The starting design was a 93-residue minibinder with three helices, and the modelling could not settle on how it sat against its target, cytochrome b-c1 complex subunit 6 from pineapple (Ananas comosus).

Target sequence: MADEEVVDPKLYLEERCKPKCVKPLYEYRECVKRVENDDTGHKHCTGQYFDYWRCIDKCVAVKLFEKLK

Starting binder: DEEEAYLILYQLARSAIRKYRDILKKNNGGGGGTETFNPPEIFPFAKEMLKNWIEIFKEQIKKTKNKKLREILKKLIEILEQFIEELDEEEEQ

Modelled complex:
Amino acid sequence: MADEEVVDPKLYLEERCKPKCVKPLYEYRECVKRVENDDTGHKHCTGQYFDYWRCIDKCVAVKLFEKLK
Amino acid sequence: DEEEAYLILYQLARSAIRKYRDILKKNNGGGGGTETFNPPEIFPFAKEMLKNWIEIFKEQIKKTKNKKLREILKKLIEILEQFIEELDEEEEQ
Repeated sequence: MADEEVVDPKLYLEERCKPKCVKPLYEYRECVKRVENDDTGHKHCTGQYFDYWRCIDKCVAVKLFEKLK
Repeated sequence: DEEEAYLILYQLARSAIRKYRDILKKNNGGGGGTETFNPPEIFPFAKEMLKNWIEIFKEQIKKTKNKKLREILKKLIEILEQFIEELDEEEEQ
């Protein structure tokens, strides 16, 4: 029994780009661990999260514009 | 397939807005447990994502010889810039 999700073209490209962005994902996960150990409430991982999605978005853009040339 | 690619471009612009709204919902709803994402800078984060896409579109406008693509990218940039202005107004409230 398989639940088939409707394939979103953007989501498909993002999934293909994840292996190229493992370094920023690792850095984000390490930041999350630091925030979990932080009892001040001032730490956050906004920059690392943005870096990850910036990497994904760049990869997606390259693949998309290759199709449009 | 060319029409499919243009549809993907429109979805990219809408997806940037959707990601921002999803982040707001998670912060407003208390985020996920141990992976709680609480950016005190939610508006700068959303603006940076939109500016990143604007930069990518502007670079492609310079490179492409496809006039149709160039015009579509210009329209998408206008939409994203307008949304950034709306975020600036919300941030001041």

A script chose the swaps, making each set on the best binder so far, which I'll call the baseline. All structures and binding effects here were computed, and would need experiments to confirm them.

## Variant 1: Ile56Leu + Gln60Ser

Both swaps fell in helix 2, where the uncertain starting pose left the old residues without assignable partners. The prediction was that this was probably a worse binder. It found no reliable placement either, so contacts could not explain the drop, and the starting design stayed.

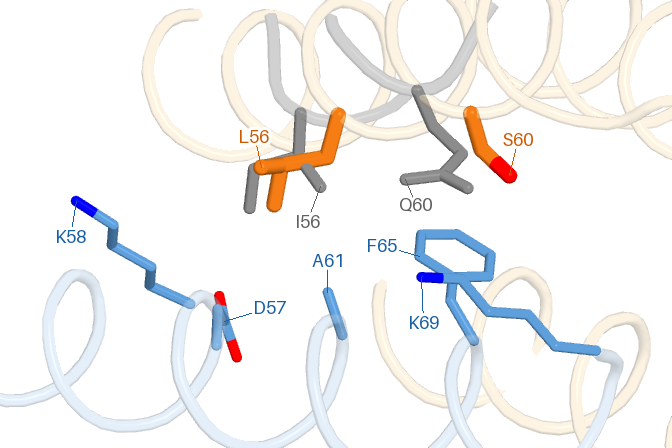
Ile56Leu + Gln60Ser with target Lys58, Ala61 and Phe65, showing old side chains in gray, new ones in orange and target residues in blue. Only one of the repeated predictions is pictured each time, with dashes for its possible hydrogen bonds; the description keeps to bonds found in a majority of the models.

## Variant 2: Phe45Asn + Met49Tyr

These helix 2 residues also lacked known partners. The variant was predicted to bind more tightly and became the baseline. It had a defined pose: binder Asn45 lay against target Phe50, while binder Tyr49 nestled among target Phe50, Trp53 and Arg54 and hydrogen-bonded to target Asp57. Tyrosine plausibly suited this patch by offering a ring to the aromatics and a hydroxyl to the acid, though neither swap was tested alone.

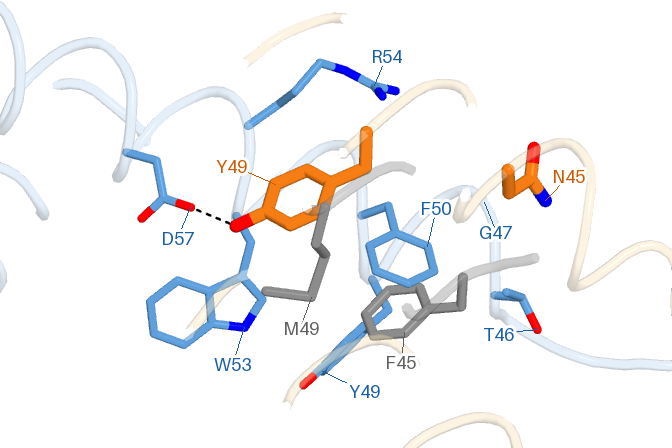
Phe45Asn + Met49Tyr with target Phe50, Trp53, Arg54 and Asp57.

## Variant 3: Glu35Ser + Thr36Asn + Asn38Ser + Asn45Asp

In the binder's loop, Glu35 had grazed target His44, while Thr36 and Asn38 had no lasting contacts; binder Asn45 had touched target Phe50. All told, modelled binding was about the same, and the baseline stayed. Binder Asn36 reached target Gly41, and binder Asp45 met target Thr46 and Phe50 and hydrogen-bonded to the target's Gly47 backbone. The cost of stripping water from polar groups may have offset these additions.

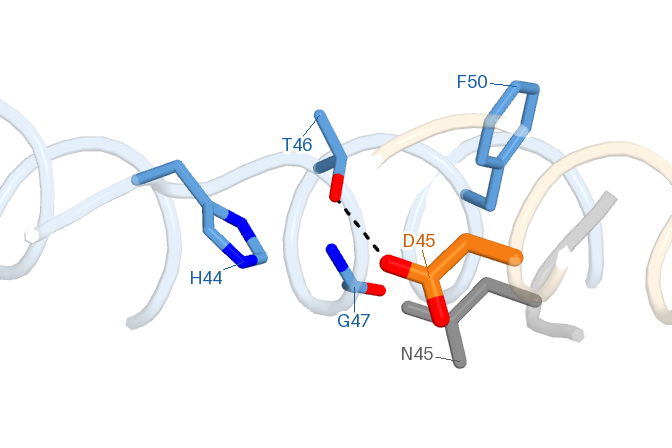
Asn45Asp with target Thr46, Gly47 and Phe50.

## Variant 4: Leu12Phe + Glu48Gln + Gln60Leu + Leu73Trp

Binder Leu12 had rested on target Lys10 and Val60, and binder Gln60 and Leu73 on target Phe65; binder Glu48 had no regular partner. With these swaps, predicted binding was sharply reduced, and they were discarded. The pose became uncertain. Larger rings may have crowded spaces that fitted leucine, but no single swap could be blamed.

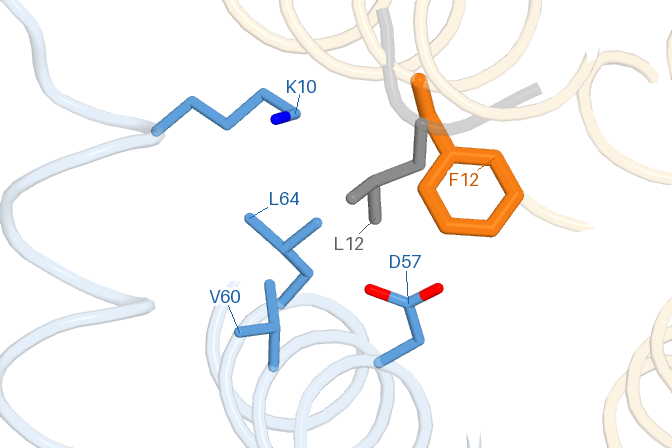
Leu12Phe, laid onto the earlier design's pose, with target Lys10, Asp57, Val60 and Leu64.

## Variant 5: Glu35Ser + Gln60Ala

Binder Glu35 had brushed target His44, and binder Gln60 had leaned on target Phe65. The pair disfavored binding in the model and was dropped. No dependable pose remained. Since Glu35Ser had been tolerated in variant 3, my suspicion fell on alanine being too short to cover target Phe65.

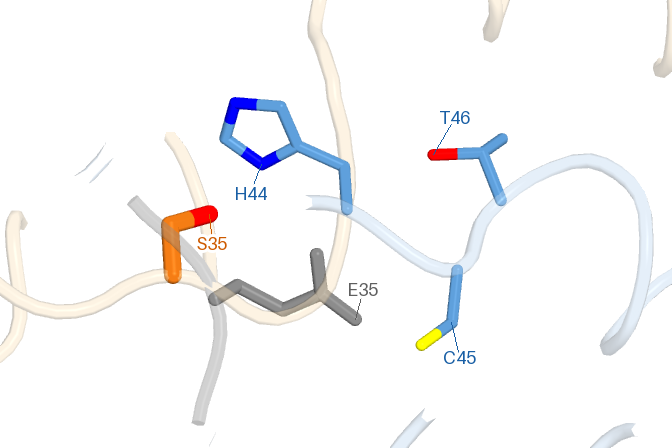
Glu35Ser with target His44, Cys45 and Thr46.

## Variant 6: Lys19Arg + Lys51Gln

Binder Lys19, in helix 1, had touched target Trp53 near the similarly charged target Lys10; binder Lys51 had no steady partner. Predicted binding held, leaving the baseline unchanged. The arginine formed salt bridges to target Glu14 and Asp57 and lay against target Tyr49 and Trp53, while binder Gln11 reached target Lys10. The nearby positive charge remained, and the richer contacts brought no clear benefit.

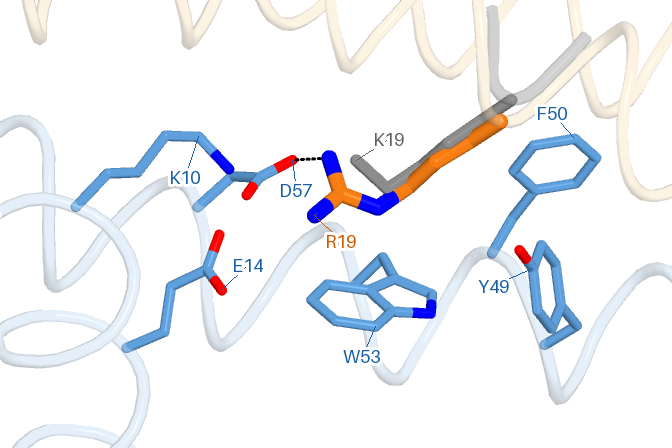
Lys19Arg with target Lys10, Glu14, Trp53 and Asp57.

## Variant 7: Glu2Leu + Ala5Leu

Both old residues, at the start of helix 1, had contacted target Leu68. The calculation marked this as probably a worse binder, so it was set aside. Its placement was no longer clear. More hydrophobic bulk beside a target leucine may have fitted poorly, but there were no reliable contacts to check that against.

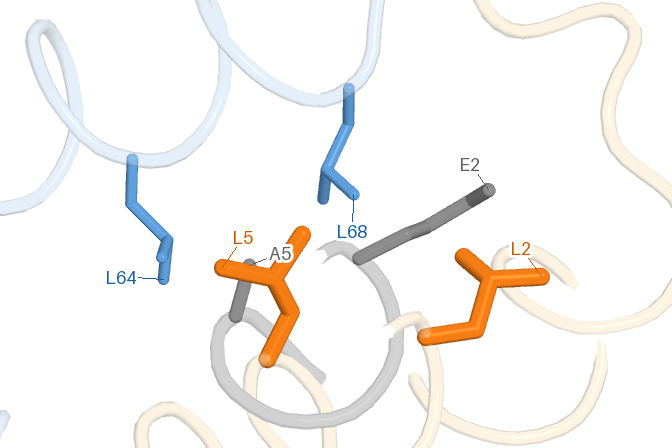
Glu2Leu + Ala5Leu with target Leu64 and Leu68.

## Variant 8: Lys19Arg + Glu48Asp

Binder Lys19 had sat against target Trp53 near target Lys10, and binder Glu48 had no persistent contact. The variant was predicted to bind about as tightly as the baseline, which stayed. The arginine again bridged to target Glu14 and Asp57, while binder Tyr49 lost its contact with target Trp53. As in variant 6, the salt bridges may have only repaid the cost of desolvating their charges.

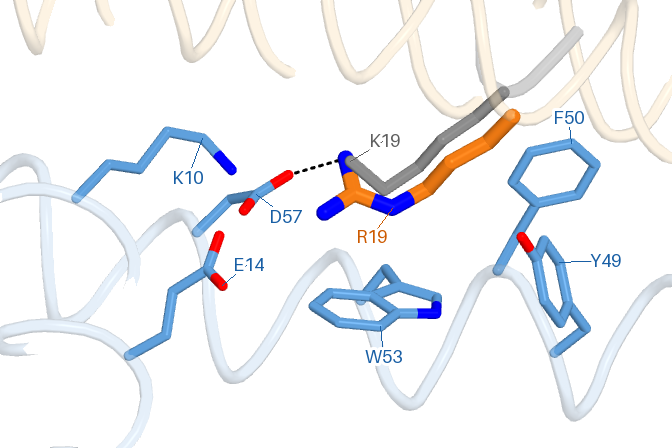
Lys19Arg with target Glu14, Tyr49, Trp53 and Asp57.

## Variant 9: Tyr6Leu + Thr34Ala

Binder Tyr6, in helix 1, had touched target Leu68, while the loop's Thr34 had no stable partner. Overall, this variant was expected to bind more strongly, and both swaps were kept. The leucine retained the Leu68 contact, perhaps with a better fit. Elsewhere, binder Ala5 reached target Lys67, and binder Lys19 met target Tyr49 and Phe50 while leaving target Lys10, so a small repositioning may have contributed.

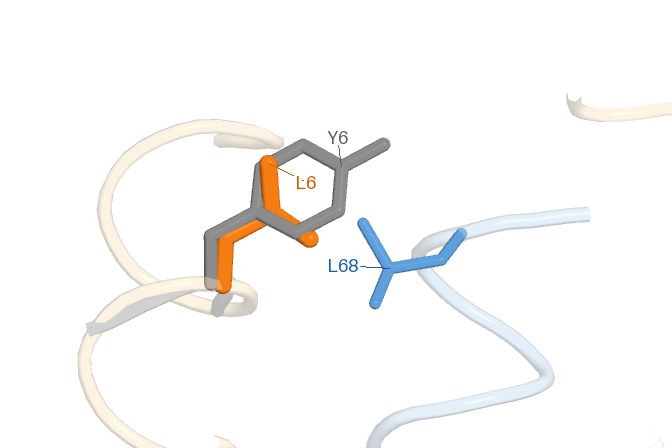
Tyr6Leu with target Leu68.

## Variant 10: Tyr20Val + Ile23Val

Farther along helix 1, Tyr20 had only skimmed target Phe50, and binder Ile23 had covered target Tyr49 and Phe50. With both valines in place, computed binding was enhanced, giving a new baseline. Binder Val20 now sat against target Phe50, and Val23 kept its predecessor's partners. Compact side chains apparently suited this aromatic surface, even though binder Lys19 lost its recent aromatic contacts and returned toward target Lys10.

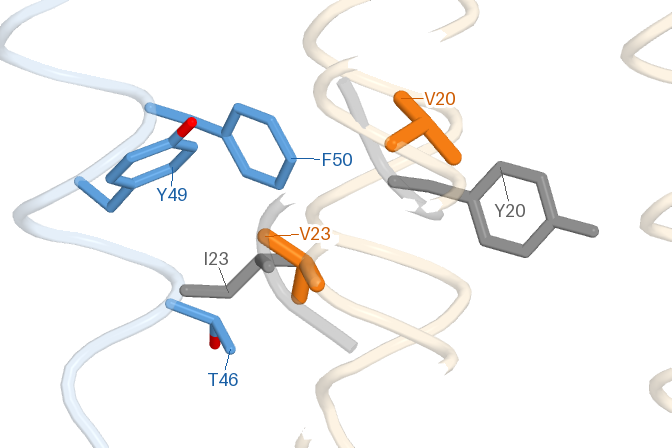
Tyr20Val + Ile23Val with target Thr46, Tyr49 and Phe50.

## Variant 11: Val23Leu + Asn27Phe

Binder Val23 had touched target Tyr49 and Phe50, whereas the loop's Asn27 had no consistent contact. These swaps were predicted to disfavor binding and were not kept. The leucine held only target Phe50, and the phenylalanine found no partner. Since isoleucine and valine had each reached both rings, branching near the backbone may have mattered at position 23.

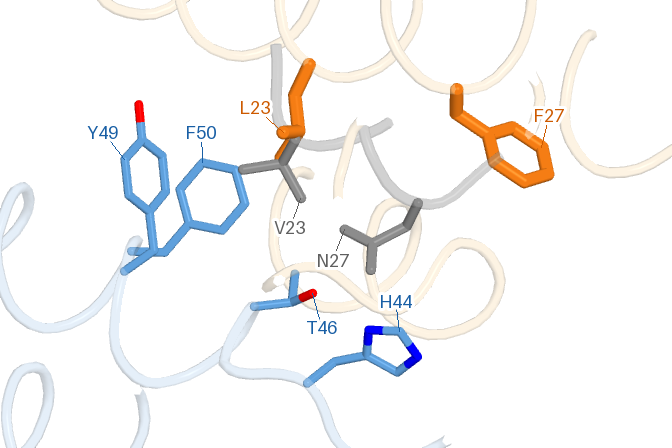
Val23Leu + Asn27Phe with target His44, Tyr49 and Phe50.

## Variant 12: Glu2Asp + Leu73Thr

Binder Glu2 had lain against target Leu68, and Leu73, in binder helix 3, against target Phe65. Predicted binding worsened greatly, so the baseline stood. Neither shorter residue kept a steady contact, and binder Leu6 and Ile8 also lost packing. New hydrogen bonds from the binder's loop backbone to target Cys45 and Thr46 apparently could not replace that nonpolar coverage.

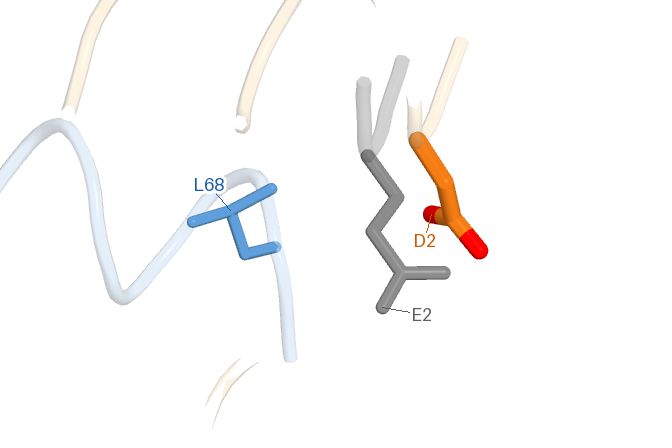
Glu2Asp with target Leu68.

## Variant 13: Lys19Arg + Ala46Met + Asn52Ser + Trp53Glu

Binder Lys19, Ala46 and Asn52 had touched target Trp53, Phe50 and Arg54, respectively. The binder's own Trp53 had contacted target Asp57 and Ala61, hydrogen-bonding to the former. This came out as probably a better binder in the model, and the whole set was carried forward.

Binder Arg19 made its salt bridges, Met46 and Ser52 kept the old partners, and binder Tyr49 added packing against target Asp57. Binder Glu53, however, put a like charge beside that aspartate. Arginine had given no net gain earlier, so the other swaps probably contributed, perhaps through methionine covering target Phe50 more fully.

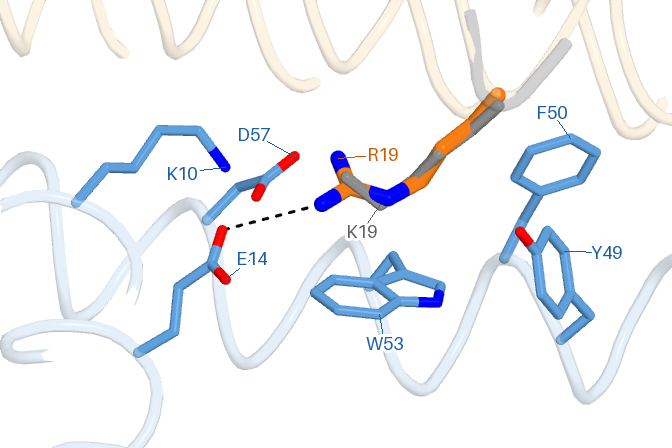
Lys19Arg with target Glu14, Tyr49, Phe50, Trp53 and Asp57.

## Variant 14: Ala5Val + Ser15Ala

Binder Ala5 had touched target Leu68, and binder Ser15 had just reached target Lys10. The modelled complex was about as tight as the baseline, which was retained. The valine spread across target Leu64, Lys67 and Leu68, but binder Ile8, Arg19 and Tyr49 each lost some packing, suggesting an even trade.

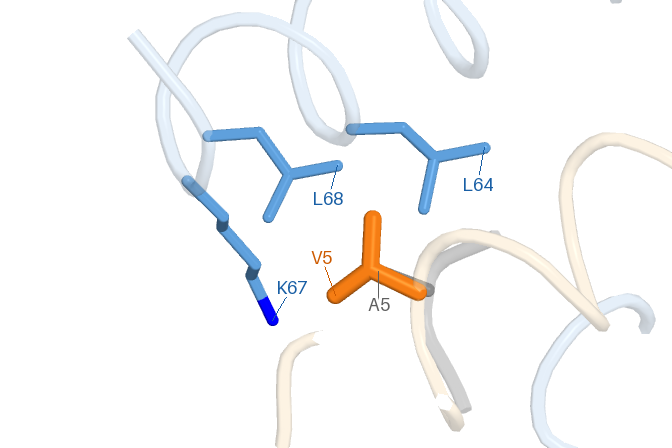
Ala5Val with target Leu64, Lys67 and Leu68.

## Variant 15: Arg19Glu + Tyr49Glu

Binder Arg19 had bridged to target Glu14 and Asp57, while binder Tyr49 had engaged target Phe50, Trp53, Arg54 and Asp57. Taken together, the swaps were predicted to weaken binding severely and were rejected. The binder lost its defined pose. Most likely the glutamates were repelled by the target's acids while also giving up packing against its rings.

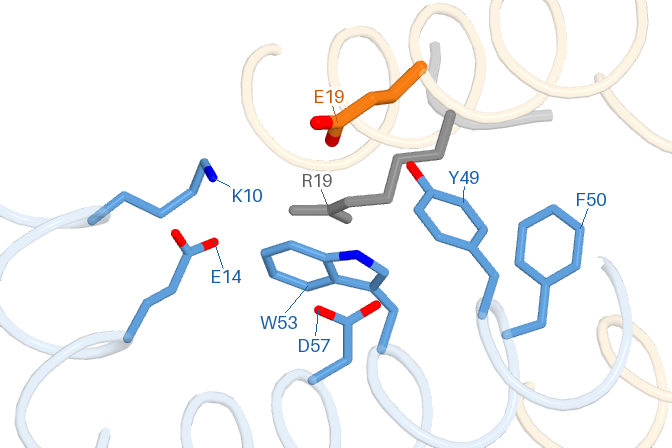
Arg19Glu, laid onto the earlier design's pose, with target Lys10, Glu14, Trp53 and Asp57.

## Variant 16: Arg19Leu + Met46Asn

Besides its salt bridges, binder Arg19 had touched target Tyr49 and Trp53; binder Met46 had covered target Phe50. With this pair, computed binding fell steeply, and the baseline stayed. The leucine met all those rings but could form no salt bridges, and the asparagine still touched target Phe50. Lost charge pairing, a polar amide against a nonpolar ring, or both could have been responsible.

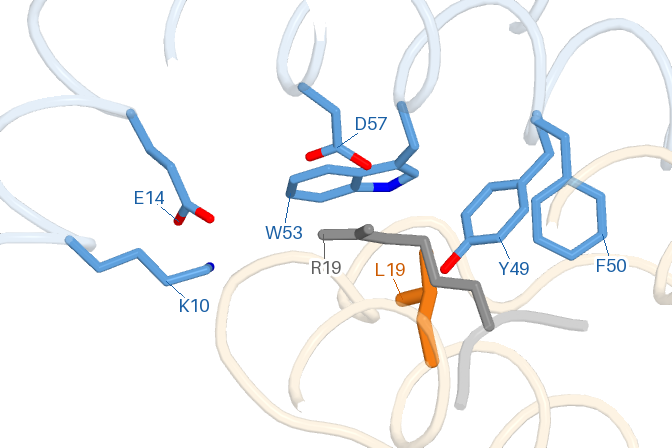
Arg19Leu with target Glu14, Tyr49, Phe50, Trp53 and Asp57.

## Variant 17: Ile8Val + Phe57Met

Binder Ile8 had sat among target Pro9, Lys10, Leu13 and Leu64, and Phe57, in binder helix 2, against target Phe65. The swaps favored predicted binding and were adopted. The valine lost target Leu13 but kept the rest, and the methionine had no lasting target contact. The contacts did not explain the gain, though less bulk might have eased the fit.

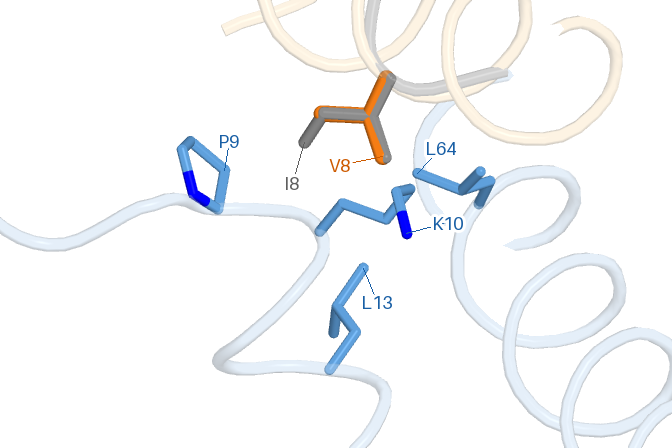
Ile8Val with target Pro9, Lys10, Leu13 and Leu64.

## Variant 18: Glu2Val + Met57Phe

Binder Glu2 had rested on target Leu68, while binder Met57 had no regular partner. Modelled binding worsened, and the swaps were dropped. The valine only grazed target Leu68, and the restored phenylalanine did not regain target Phe65. Despite some new contacts elsewhere, binder Leu6 lost target Leu68 and binder Leu12 lost target Asp57 and Ala61, suggesting that helix 1 had shifted unfavorably.

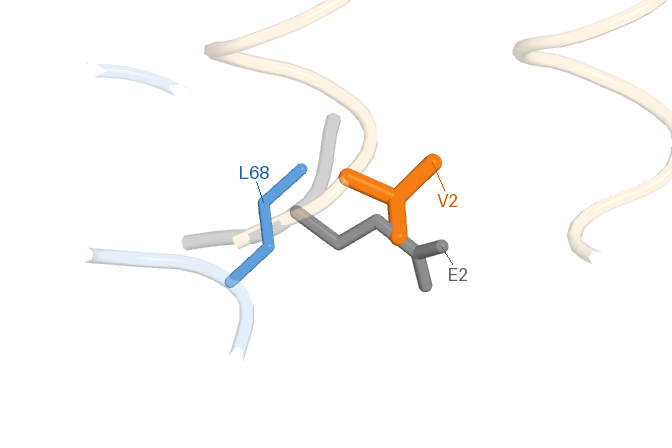
Glu2Val with target Leu68.

## What this target wants from a binder

The best design was variant 17, predicted to bind far better than the start and with a confidently modelled interface.

Final binder: DEEEALLVLYQLARSAIRRVRDVLKKNNGGGGGAETFNPPEIFPNMKEYLKSEIEIMKEQIKKTKNKKLREILKKLIEILEQFIEELDEEEEQ

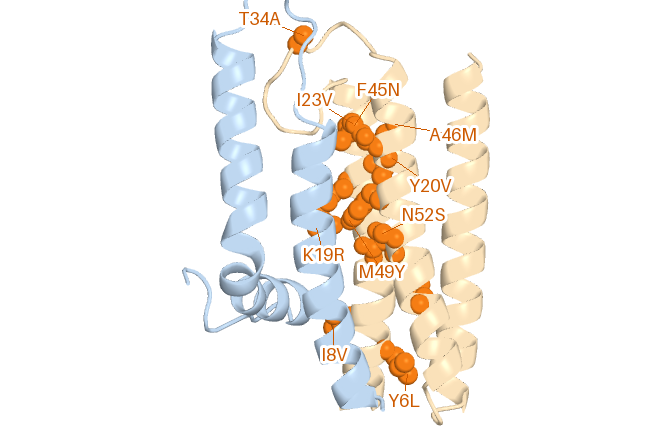
The whole final complex, with the target in pale blue, the binder in pale orange and side chains that differ from the start as orange spheres.

Around the target's aromatic patch of Tyr49, Phe50 and Trp53, the predictions favored a binder with compact valines at 20 and 23, methionine at 46, and side chains that combined packing with polar bonds. Binder Tyr49 hydrogen-bonded to target Asp57, and binder Arg19 paired with target Glu14 and Asp57, although lysine did about as well in earlier backgrounds. Nearby, a small polar residue suited binder position 45.

Along the target's nonpolar stretch of Val60, Ala61, Leu64, Phe65 and Leu68, they favored binder leucines at 6, 9, 12 and 73, valine at 8, and the long polar side chains of Glu2 and Gln60. Every variant that replaced binder Glu2, Gln60 or Leu73 was predicted to bind worse, though always alongside other swaps.

The predictions argued against shortening those residues, installing large rings at 12 and 73 together, placing acids at 19 and 49, or pairing an uncharged 19 with a polar 46. Extra contacts often brought no predicted gain, and the favored designs kept both target patches covered with side chains that fitted.